The target is a DUF695 domain-containing protein from Dyadobacter.

Target sequence: MNEPFYEFTILDEAHRFDFVSVGKENIPKRIVYFTTRDPFVVTLTLGNPLENGDLDVHSIDDNGDRNKILATVMQSIRIFLNFNPQTVVAFYGSSPSRTRLYKMVISRELNQLSDRYVIHGGNQDGVEIFSPKGEYDFFMISRKNI

Starting minibinder sequence: MSLLAKIMEAIRLYRSGNFDDAKKILDEIIKELEDEGDDSDETKEIIDILKEVKNSNKEDDISLLPTVYFMLFRKEQ

Predicted complex (target, then binder):
């Protein structure tokens, strides 16, 4: 990805990434890799940190930096999978438009990503290897076994 | 509507902030699984996860739903 990304603080053995969206306002942001009951699956969630330690995933970004935030998420995935090479990262956007943005970025960089990663897309019909022509509600990314 | 399609719709509803409608679908999935009478450990785990998520609005609980999707996908092959 050639898009600039925000610098972040890496915490919890790369399960948490803190950064600040800079624009009209400085908005604290957090990426969390939530563990699941499957030891090889995590769910990536982007949101605004709350005082109780939870995430607000429904706030609308208003700094005009959607591409920079997305590039920041993609960089965090690279780092997470370097620390956790046997884990699958499931992710989706907080809105249909954010999910479509993920699809567009993955489609654009698919050849480069496919060298190191396996990418799947899923919907109500099941899971398949990612195709730019597919329609997906969520994505999965993992390292190739080499 | 298959259980896989139902869990995907619940995920979409949680994503849009429609928690009450999402929880109704979780209840439907739980009831259908209980009505099937399958006592397998996998089915019990699916039900336990769905009950935990239904009783919460926290993102760390909602983030368990992709695991349920995969468990249902394997179950319905």
């Amino acid at each position: 990805m050639n898009e600039p990304f925000y610098e972040f603080t890496i915490l919890d053995e790369a399960h948490r990434f803190d950064f600040v969206s800079v624009g009209k306002e400085n908005i604290p942001k957090r990426i969390v890799y939530f563990t699941t009951r499957d030891p090889f699956v995590v769910t990536l969630t982007l949101g605004n940190p709350l005082e109780n330690g939870d995430l607000d995933v429904h706030s609308i970004d208003d700094n005009g930096d959607r591409n920079k935030i997305l590039a920041t998420v993609m960089q965090s995935i690279r780092i997470f999978l370097n620390f956790n090479p046997q884990t699958v990262v499931a992710f989706y956007g907080s809105s249909p438009s954010r999910t479509r943005l993920y699809k567009m970025v993955i489609s654009r960089e698919l050849n480069q990503l496919s060298d190191r990663y396996v990418i799947h897309g899923g919907n109500q019909d099941g899971v398949e290897i990612f195709s730019p022509k597919g329609e997906y509600d969520f994505f999965m990314i993992s390292r190739k076994n080499i | 509507m298959s259980l896989l399609a139902k869990i995907m719709e619940a995920i979409r509803l949680y994503r849009s902030g429609n928690f009450d409608d999402a929880k109704k679908i979780l209840d439907e999935i739980i009831k259908e699984l209980e009505d099937e009478g399958d006592d397998s450990d996998e089915t019990k785990e699916i039900i336990d996860i769905l009950k935990e998520v239904k009783n919460s609005n926290k993102e760390d609980d909602i983030s368990l739903l992709p695991t349920v999707y995969f468990m249902l996908f394997r179950k319905e092959q």

Every structure described here, and every gain, loss or lack of change, is a computational estimate rather than a measurement.

## Variant 1: K58H

K58H is predicted to weaken binding sharply. The binder's K58 lies in a loop and only grazes target D54, yet with histidine the complex can no longer be modelled reliably. Lysine's positive charge may suit this acidic neighbor better than a mostly neutral ring, though so light a contact hardly explains the size of the drop.

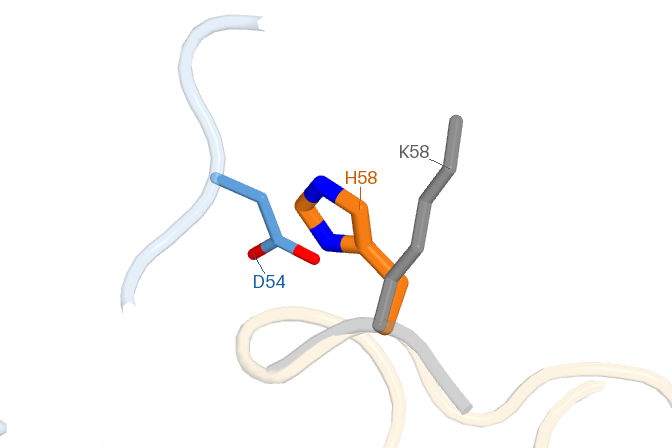
K58H, overlaid on the earlier design's pose beside target D54, with the old side chain gray, the new one orange and target residues blue. Each close-up shows one of several predicted models, with close polar atoms joined by dashes; the discussion ignores those that don't recur across predictions.

## Variant 2: S16W+F70L+F73S

S16W+F70L+F73S ranks about level with the starting design, which remains the running best. In binder helix 1, W16 reaches target P96. In helix 4, L70 keeps target M140 but gives up V127 and F138, while S73 loses the phenylalanine's packing against G126. Either these two rings are dispensable or the tryptophan offsets their loss.

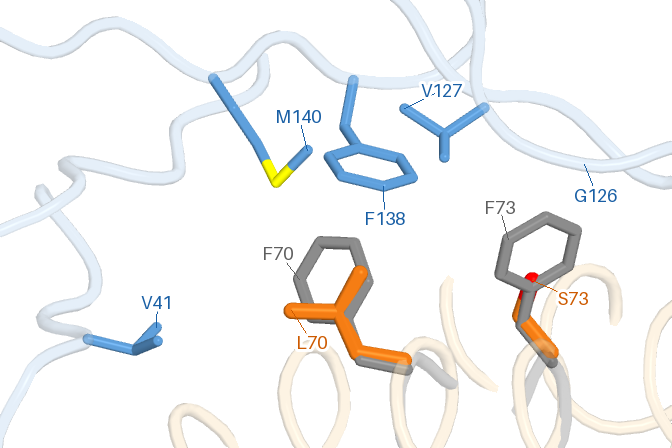
F70L and F73S near target V41, G126, V127, F138 and M140.

## Variant 3: E52D

Predicted affinity decreases steeply with E52D. From binder helix 3, E52 forms a salt bridge with target R37, and the aspartate variant has no dependable bound structure. The charge is unchanged, so the likely problem is the shorter reach, perhaps together with aspartate's poorer fit in a helix.

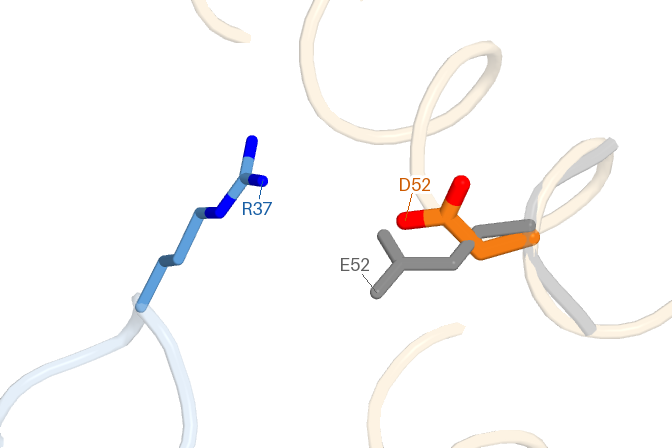
E52D beside target R37.

## Variant 4: A22S+D60E+I62R

A22S+D60E+I62R ranks far lower, and its placement on the target is uncertain. Of the original binder residues, only D60 in helix 4 has a steady contact, with target F34. A22S could disturb the binder's own packing around helix 2, but the three effects cannot be separated.

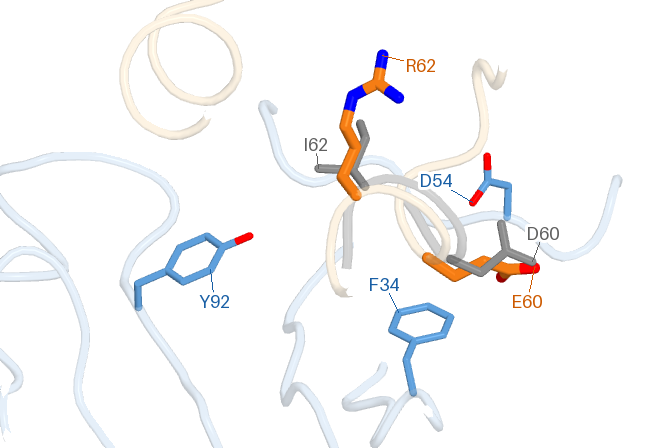
D60E and I62R, overlaid on the earlier design's pose near target F34, D54 and Y92.

## Variant 5: R12H+L64P+F70I

R12H+L64P+F70I is computed to be highly unfavorable, with no trustworthy model of the complex. The binder's R12 hydrogen-bonds to target Q124 and pairs with D137, a combination histidine is poorly suited to reproduce. Proline replaces a leucine resting on target T36 and may kink helix 4, while isoleucine reshapes the contact with V127, F138 and M140. Any of these could contribute.

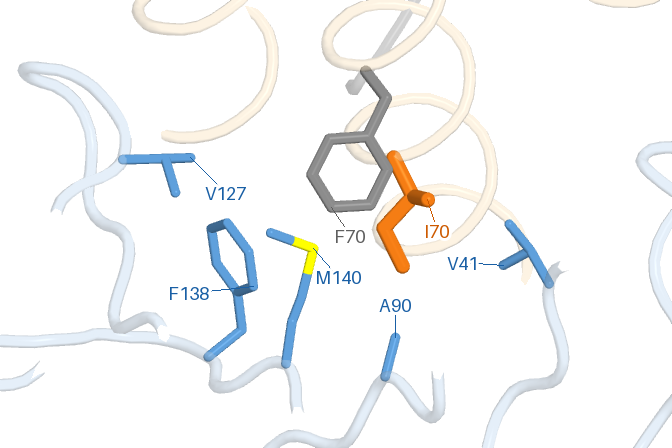
F70I among target V41, A90, V127, F138 and M140.

## Variant 6: R15P

With R15P, the binder is predicted to bind much worse. R15 extends from helix 1 to lie against target Y92 and S94, and the proline variant finds no convincing binding position. Proline removes the long side chain and a backbone NH, so both lost packing and a distorted helix are plausible causes.

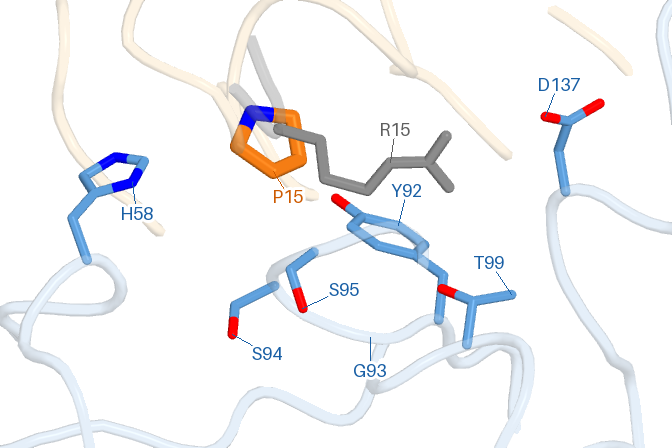
R15P, overlaid on the earlier design's pose near target H58, Y92, S94 and D137.

## Variant 7: R12H+R15I+F19K

R12H+R15I+F19K is predicted to weaken binding greatly, leaving the bound arrangement unresolved. It removes the binder arginines that meet target Q124 and D137 on one side and Y92 and S94 on the other. F19, in helix 2, only brushes target H58, so the arginines are the likelier source of the loss.

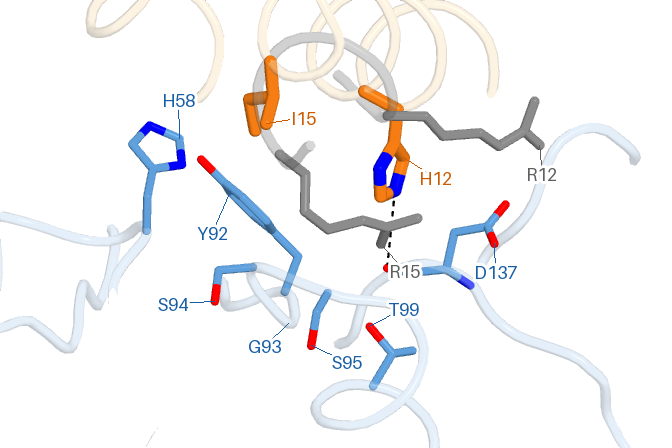
R15I and R12H near target H58, Y92, S94, T99 and D137.

## Variant 8: M8R+E59W+D60I

M8R+E59W+D60I ranks well below the running best and yields no reliable complex. The binder's M8 nestles against target N123, Q124, D137 and F138, where a charged group may be hard to accommodate. E59 lies along target F34, T45 and V57 and makes a backbone hydrogen bond with D54. Bulky hydrophobic residues at 59 and 60 may also unsettle the start of helix 4.

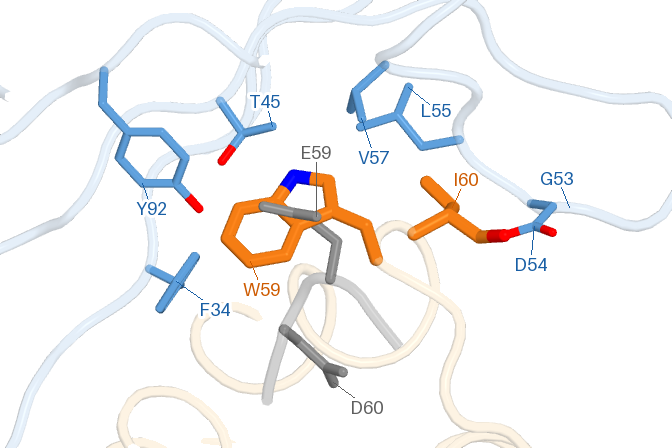
E59W and D60I near target F34, T45, D54 and V57.

## Variant 9: D60P+S63A+F73Y

Predicted affinity is essentially unchanged by D60P+S63A+F73Y, and the starting design stays the running best. Binder P60 still meets target F34, and proline is often tolerated in a helix's first turn. A63 retains the packing on target F34 and T43 and the backbone hydrogen bond to T43, so the serine hydroxyl appears unnecessary. Y73 adds target V127 and binder K58 pairs with D54, without net benefit.

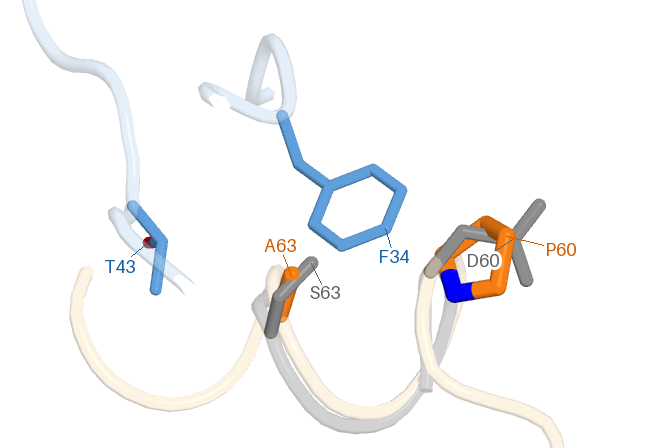
S63A and D60P beside target F34 and T43.

## Variant 10: P66M

P66M is predicted to strengthen binding substantially and becomes the running best. The proline, in the middle of binder helix 4, makes only glancing contact with target T43, A90 and Y92. Methionine settles against T43 and F138, and binder I62 now reaches Y92.

A flexible nonpolar side chain probably fills space over the target's strands, and restoring a backbone NH may regularize the helix. The gain comes despite losing the packing of binder E59 on F34 and L64 on T36, and the backbone hydrogen bond between S63 and T43.

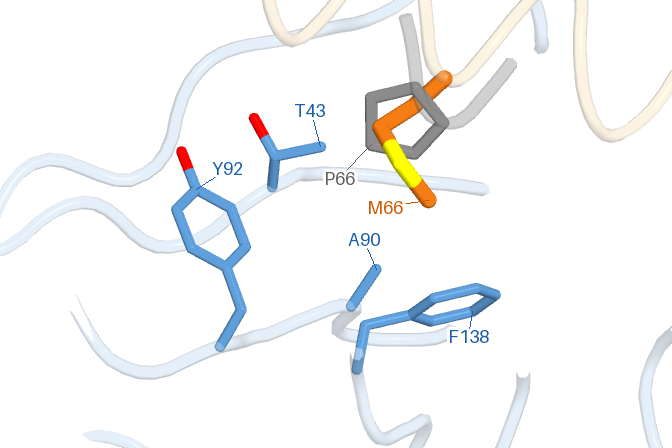
P66M among target T43, A90, Y92 and F138.

## Variant 11: K58A+I62R+T67N

K58A+I62R+T67N ranks lower than the running best. Binder N67 keeps the threonine's packing on target R37 and adds hydrogen bonds to T36 and the R37 backbone. R62, however, loses the isoleucine's contact with target Y92. Neither lysine nor alanine at 58 holds a steady contact here, so any cost from that mutation would be indirect.

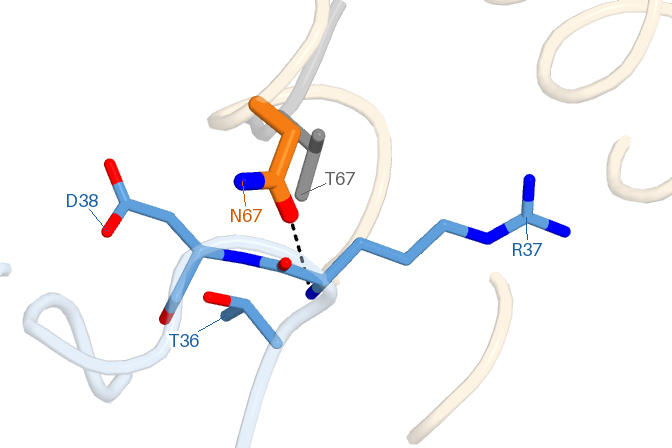
T67N beside target T36, R37 and D38.

## Variant 12: D48S+D60E+I62R

Predicted affinity increases with D48S+D60E+I62R, and all three mutations are carried forward. Binder position 48 stays clear of the target, E60 keeps F34, and R62 trades Y92 for a faint touch on H58. Elsewhere, binder M66 picks up Y92, F19 packs against H58, and E59 gains a backbone hydrogen bond with D54.

The benefit may come from a small change in how the binder sits, and no single mutation can claim it. D60E+I62R also appears in variant 4, so that loss probably reflects A22S or the proline still present at 66.

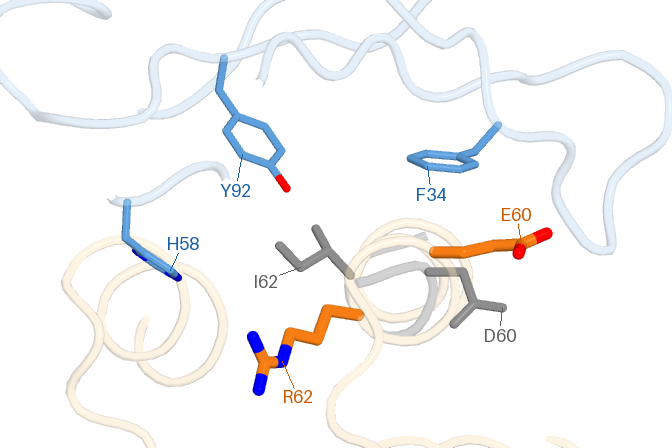
D60E and I62R near target F34, H58 and Y92.

## Variant 13: A5H+K58S+T67Y

A5H+K58S+T67Y is computed to be strongly unfavorable. Yet binder H5 gains packing on target Q124 and a hydrogen bond to D125, and Y67 spreads over T36, R37 and D38. The large ring may displace helix 4, since binder Y69 loses its packing on target G126. K58 is also replaced again, though serine skims target D54 much as lysine does.

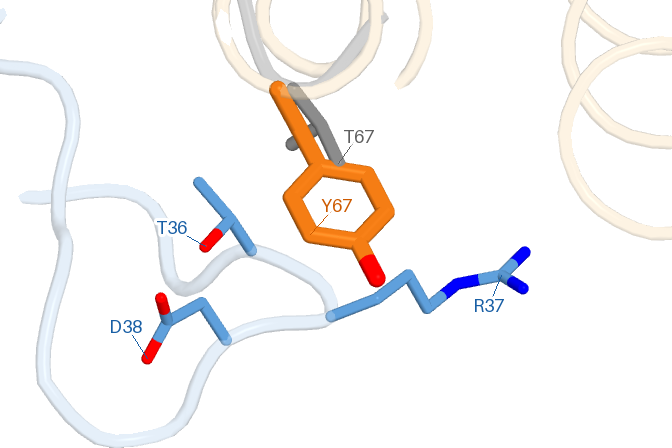
T67Y against target T36, R37 and D38.

## Variant 14: E60L

The E60L variant is predicted to bind far worse. Although leucine might seem a natural partner for target F34, it loses the glutamate's contact there. Binder E59 also lets go of target D54 and V57, and R15 loses a backbone hydrogen bond with H58. Aspartate, glutamate and proline all suit the beginning of a helix, which suggests that position 60 matters more for local geometry than for hydrophobic packing.

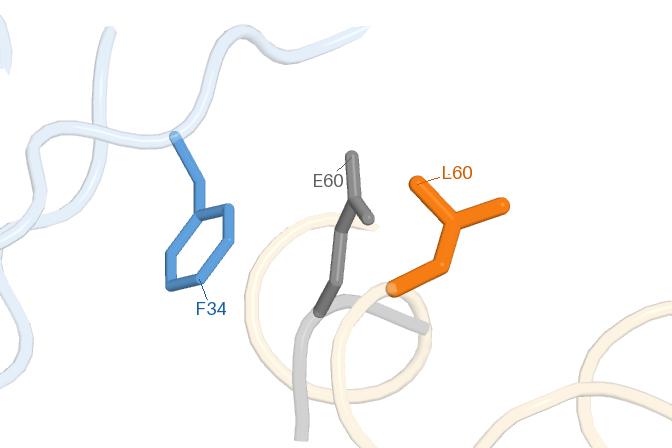
E60L beside target F34.

## Variant 15: R62D

R62D is predicted to weaken binding. The binder's arginine makes only marginal contact with target H58, whereas aspartate lies against Y92. Binder M66 shifts from Y92 to T43, F19 leaves H58, and E59 loses its bond with D54, although S63 gains one to the T35 backbone. Another negative charge close to binder E59 and E60 may disturb this end of the helix.

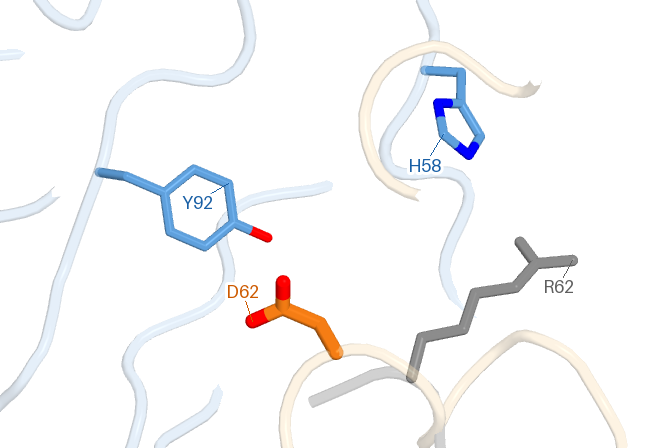
R62D near target H58 and Y92.

## Variant 16: R12E+F19H+Y69H

Predicted affinity decreases drastically with R12E+F19H+Y69H, and no credible bound structure emerges. R12E puts a negative binder residue opposite target D137, and F19H alters the ring resting on H58. Binder Y69 hydrogen-bonds to the backbone of target N123 and G126 while packing on G126, V127 and F138, a span histidine is probably too short to cover. Charge reversal and lost reach are both plausible causes.

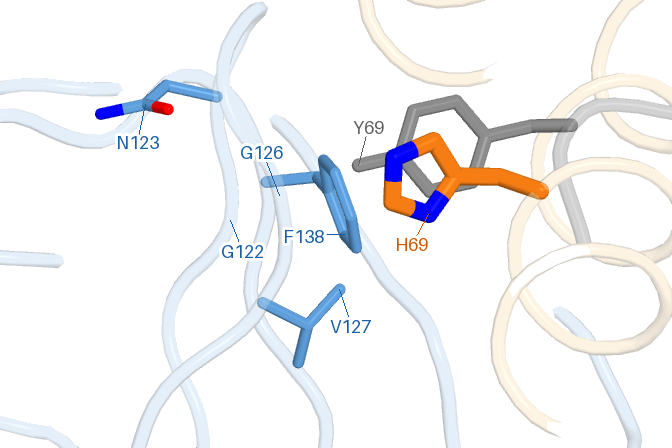
Y69H near target G122, N123, G126, V127 and F138.

## Variant 17: F19M

F19M is computed to be roughly neutral and is not kept. Methionine has less contact with target H58, while binder I11 gains Y92 and M66 gains T43. An aromatic ring at binder position 19 appears to be optional.

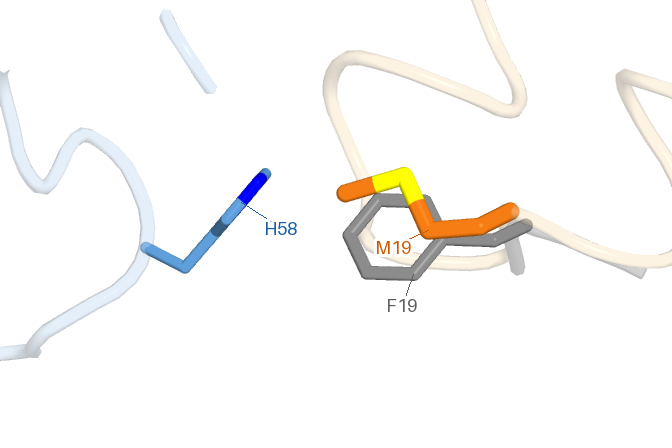
F19M beside target H58.

## Variant 18: F19K+T67N+F70L

F19K+T67N+F70L ranks higher and becomes the running best. Binder K19 leaves target H58, and L70 moves from F138 and M140 to V41. Where threonine only skims the target's loop, N67 packs against T36 and R37 and hydrogen-bonds to T36 and the R37 backbone. Binder M66 adds T43 and A90, and I11 reaches Y92.

Asparagine's amide can both donate and accept hydrogen bonds, making it a plausible contributor, though its effect is not isolated. With both T67N and I62R now retained, K58A becomes the leading suspect in variant 11.

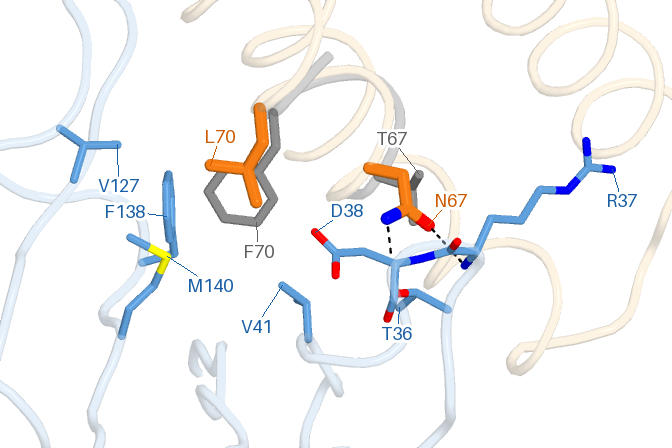
F70L and T67N near target T36, R37, V41, F138 and M140.

## Variant 19: E59K+Y69M+F73N

E59K+Y69M+F73N ranks much lower, with no well-defined complex, and is not carried forward. E59K reverses the binder's charge beside target T45, D54 and V57. Methionine cannot reproduce Y69's hydrogen bonds to the target backbone, and asparagine removes the ring covering G126 and V127. Since serine is tolerated at 73 in variant 2, positions 59 and 69 are the stronger suspects.

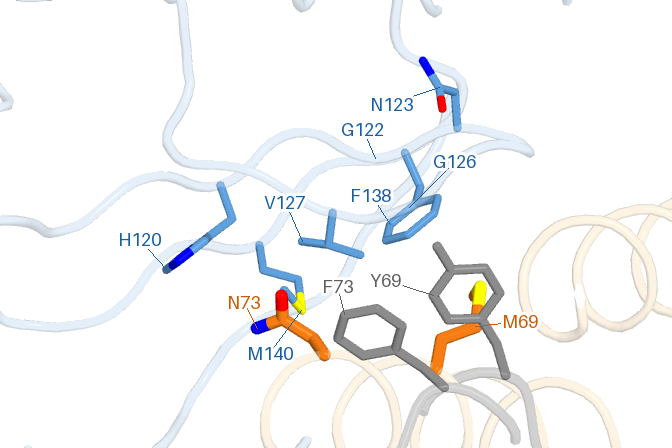
Y69M and F73N near target N123, G126, V127 and F138.

## What this target wants

The best design overall is variant 18, which carries F19K+D48S+D60E+I62R+P66M+T67N+F70L. It ranks far higher than the starting design, and its interface is predicted with confidence.

Final sequence: MSLLAKIMEAIRLYRSGNKDDAKKILDEIIKELEDEGDDSDETKEIISILKEVKNSNKEEDRSLLMNVYLMLFRKEQ

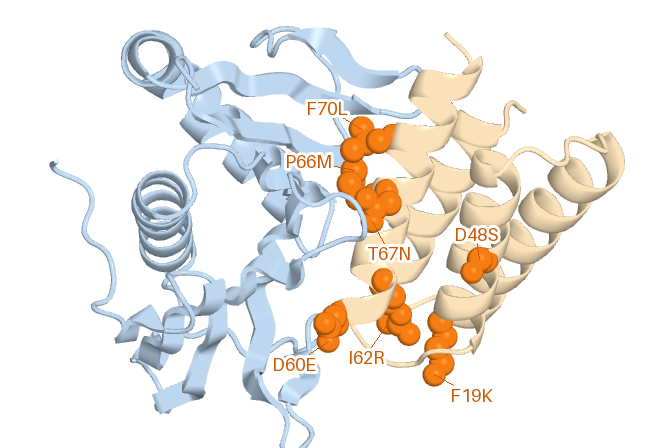
The whole final complex, with the target pale blue, the binder pale orange and side chains that differ from the start shown as orange spheres.

The predictions favor an undistorted binder helix 4 lying across the target's strands. The clearest gain is methionine at 66, a flexible nonpolar side chain against target T43, A90 and F138. The favored design pairs it with a small polar amide at 67 for the T36 and R37 loop, and tyrosine at 69 for the N123 and G126 backbone. A small residue at 63 and leucine at 70 suffice, while 19 and 73 appear permissive.

From helix 1, the models favor M8 against target F138 and its neighbors, R12 reaching Q124 and D137, and R15 lying on Y92 and S94 while bonding to T99 and D137. Helix 3 needs glutamate's length at 52 to meet target R37. Around the start of helix 4, the preferred residues are K58, E59, E60 and R62. The evidence for M8, R12, E59 and Y69 comes only from combined mutations and modelled contacts.

The predictions argue against proline at binder positions 15 and 66, histidine at 58, leucine at 60 and aspartate at 52 or 62, and more tentatively against proline at 64 and a large ring at 67. Added bulk or new contacts do not by themselves raise predicted affinity, and the models favor changes that leave the rest of the binder well seated.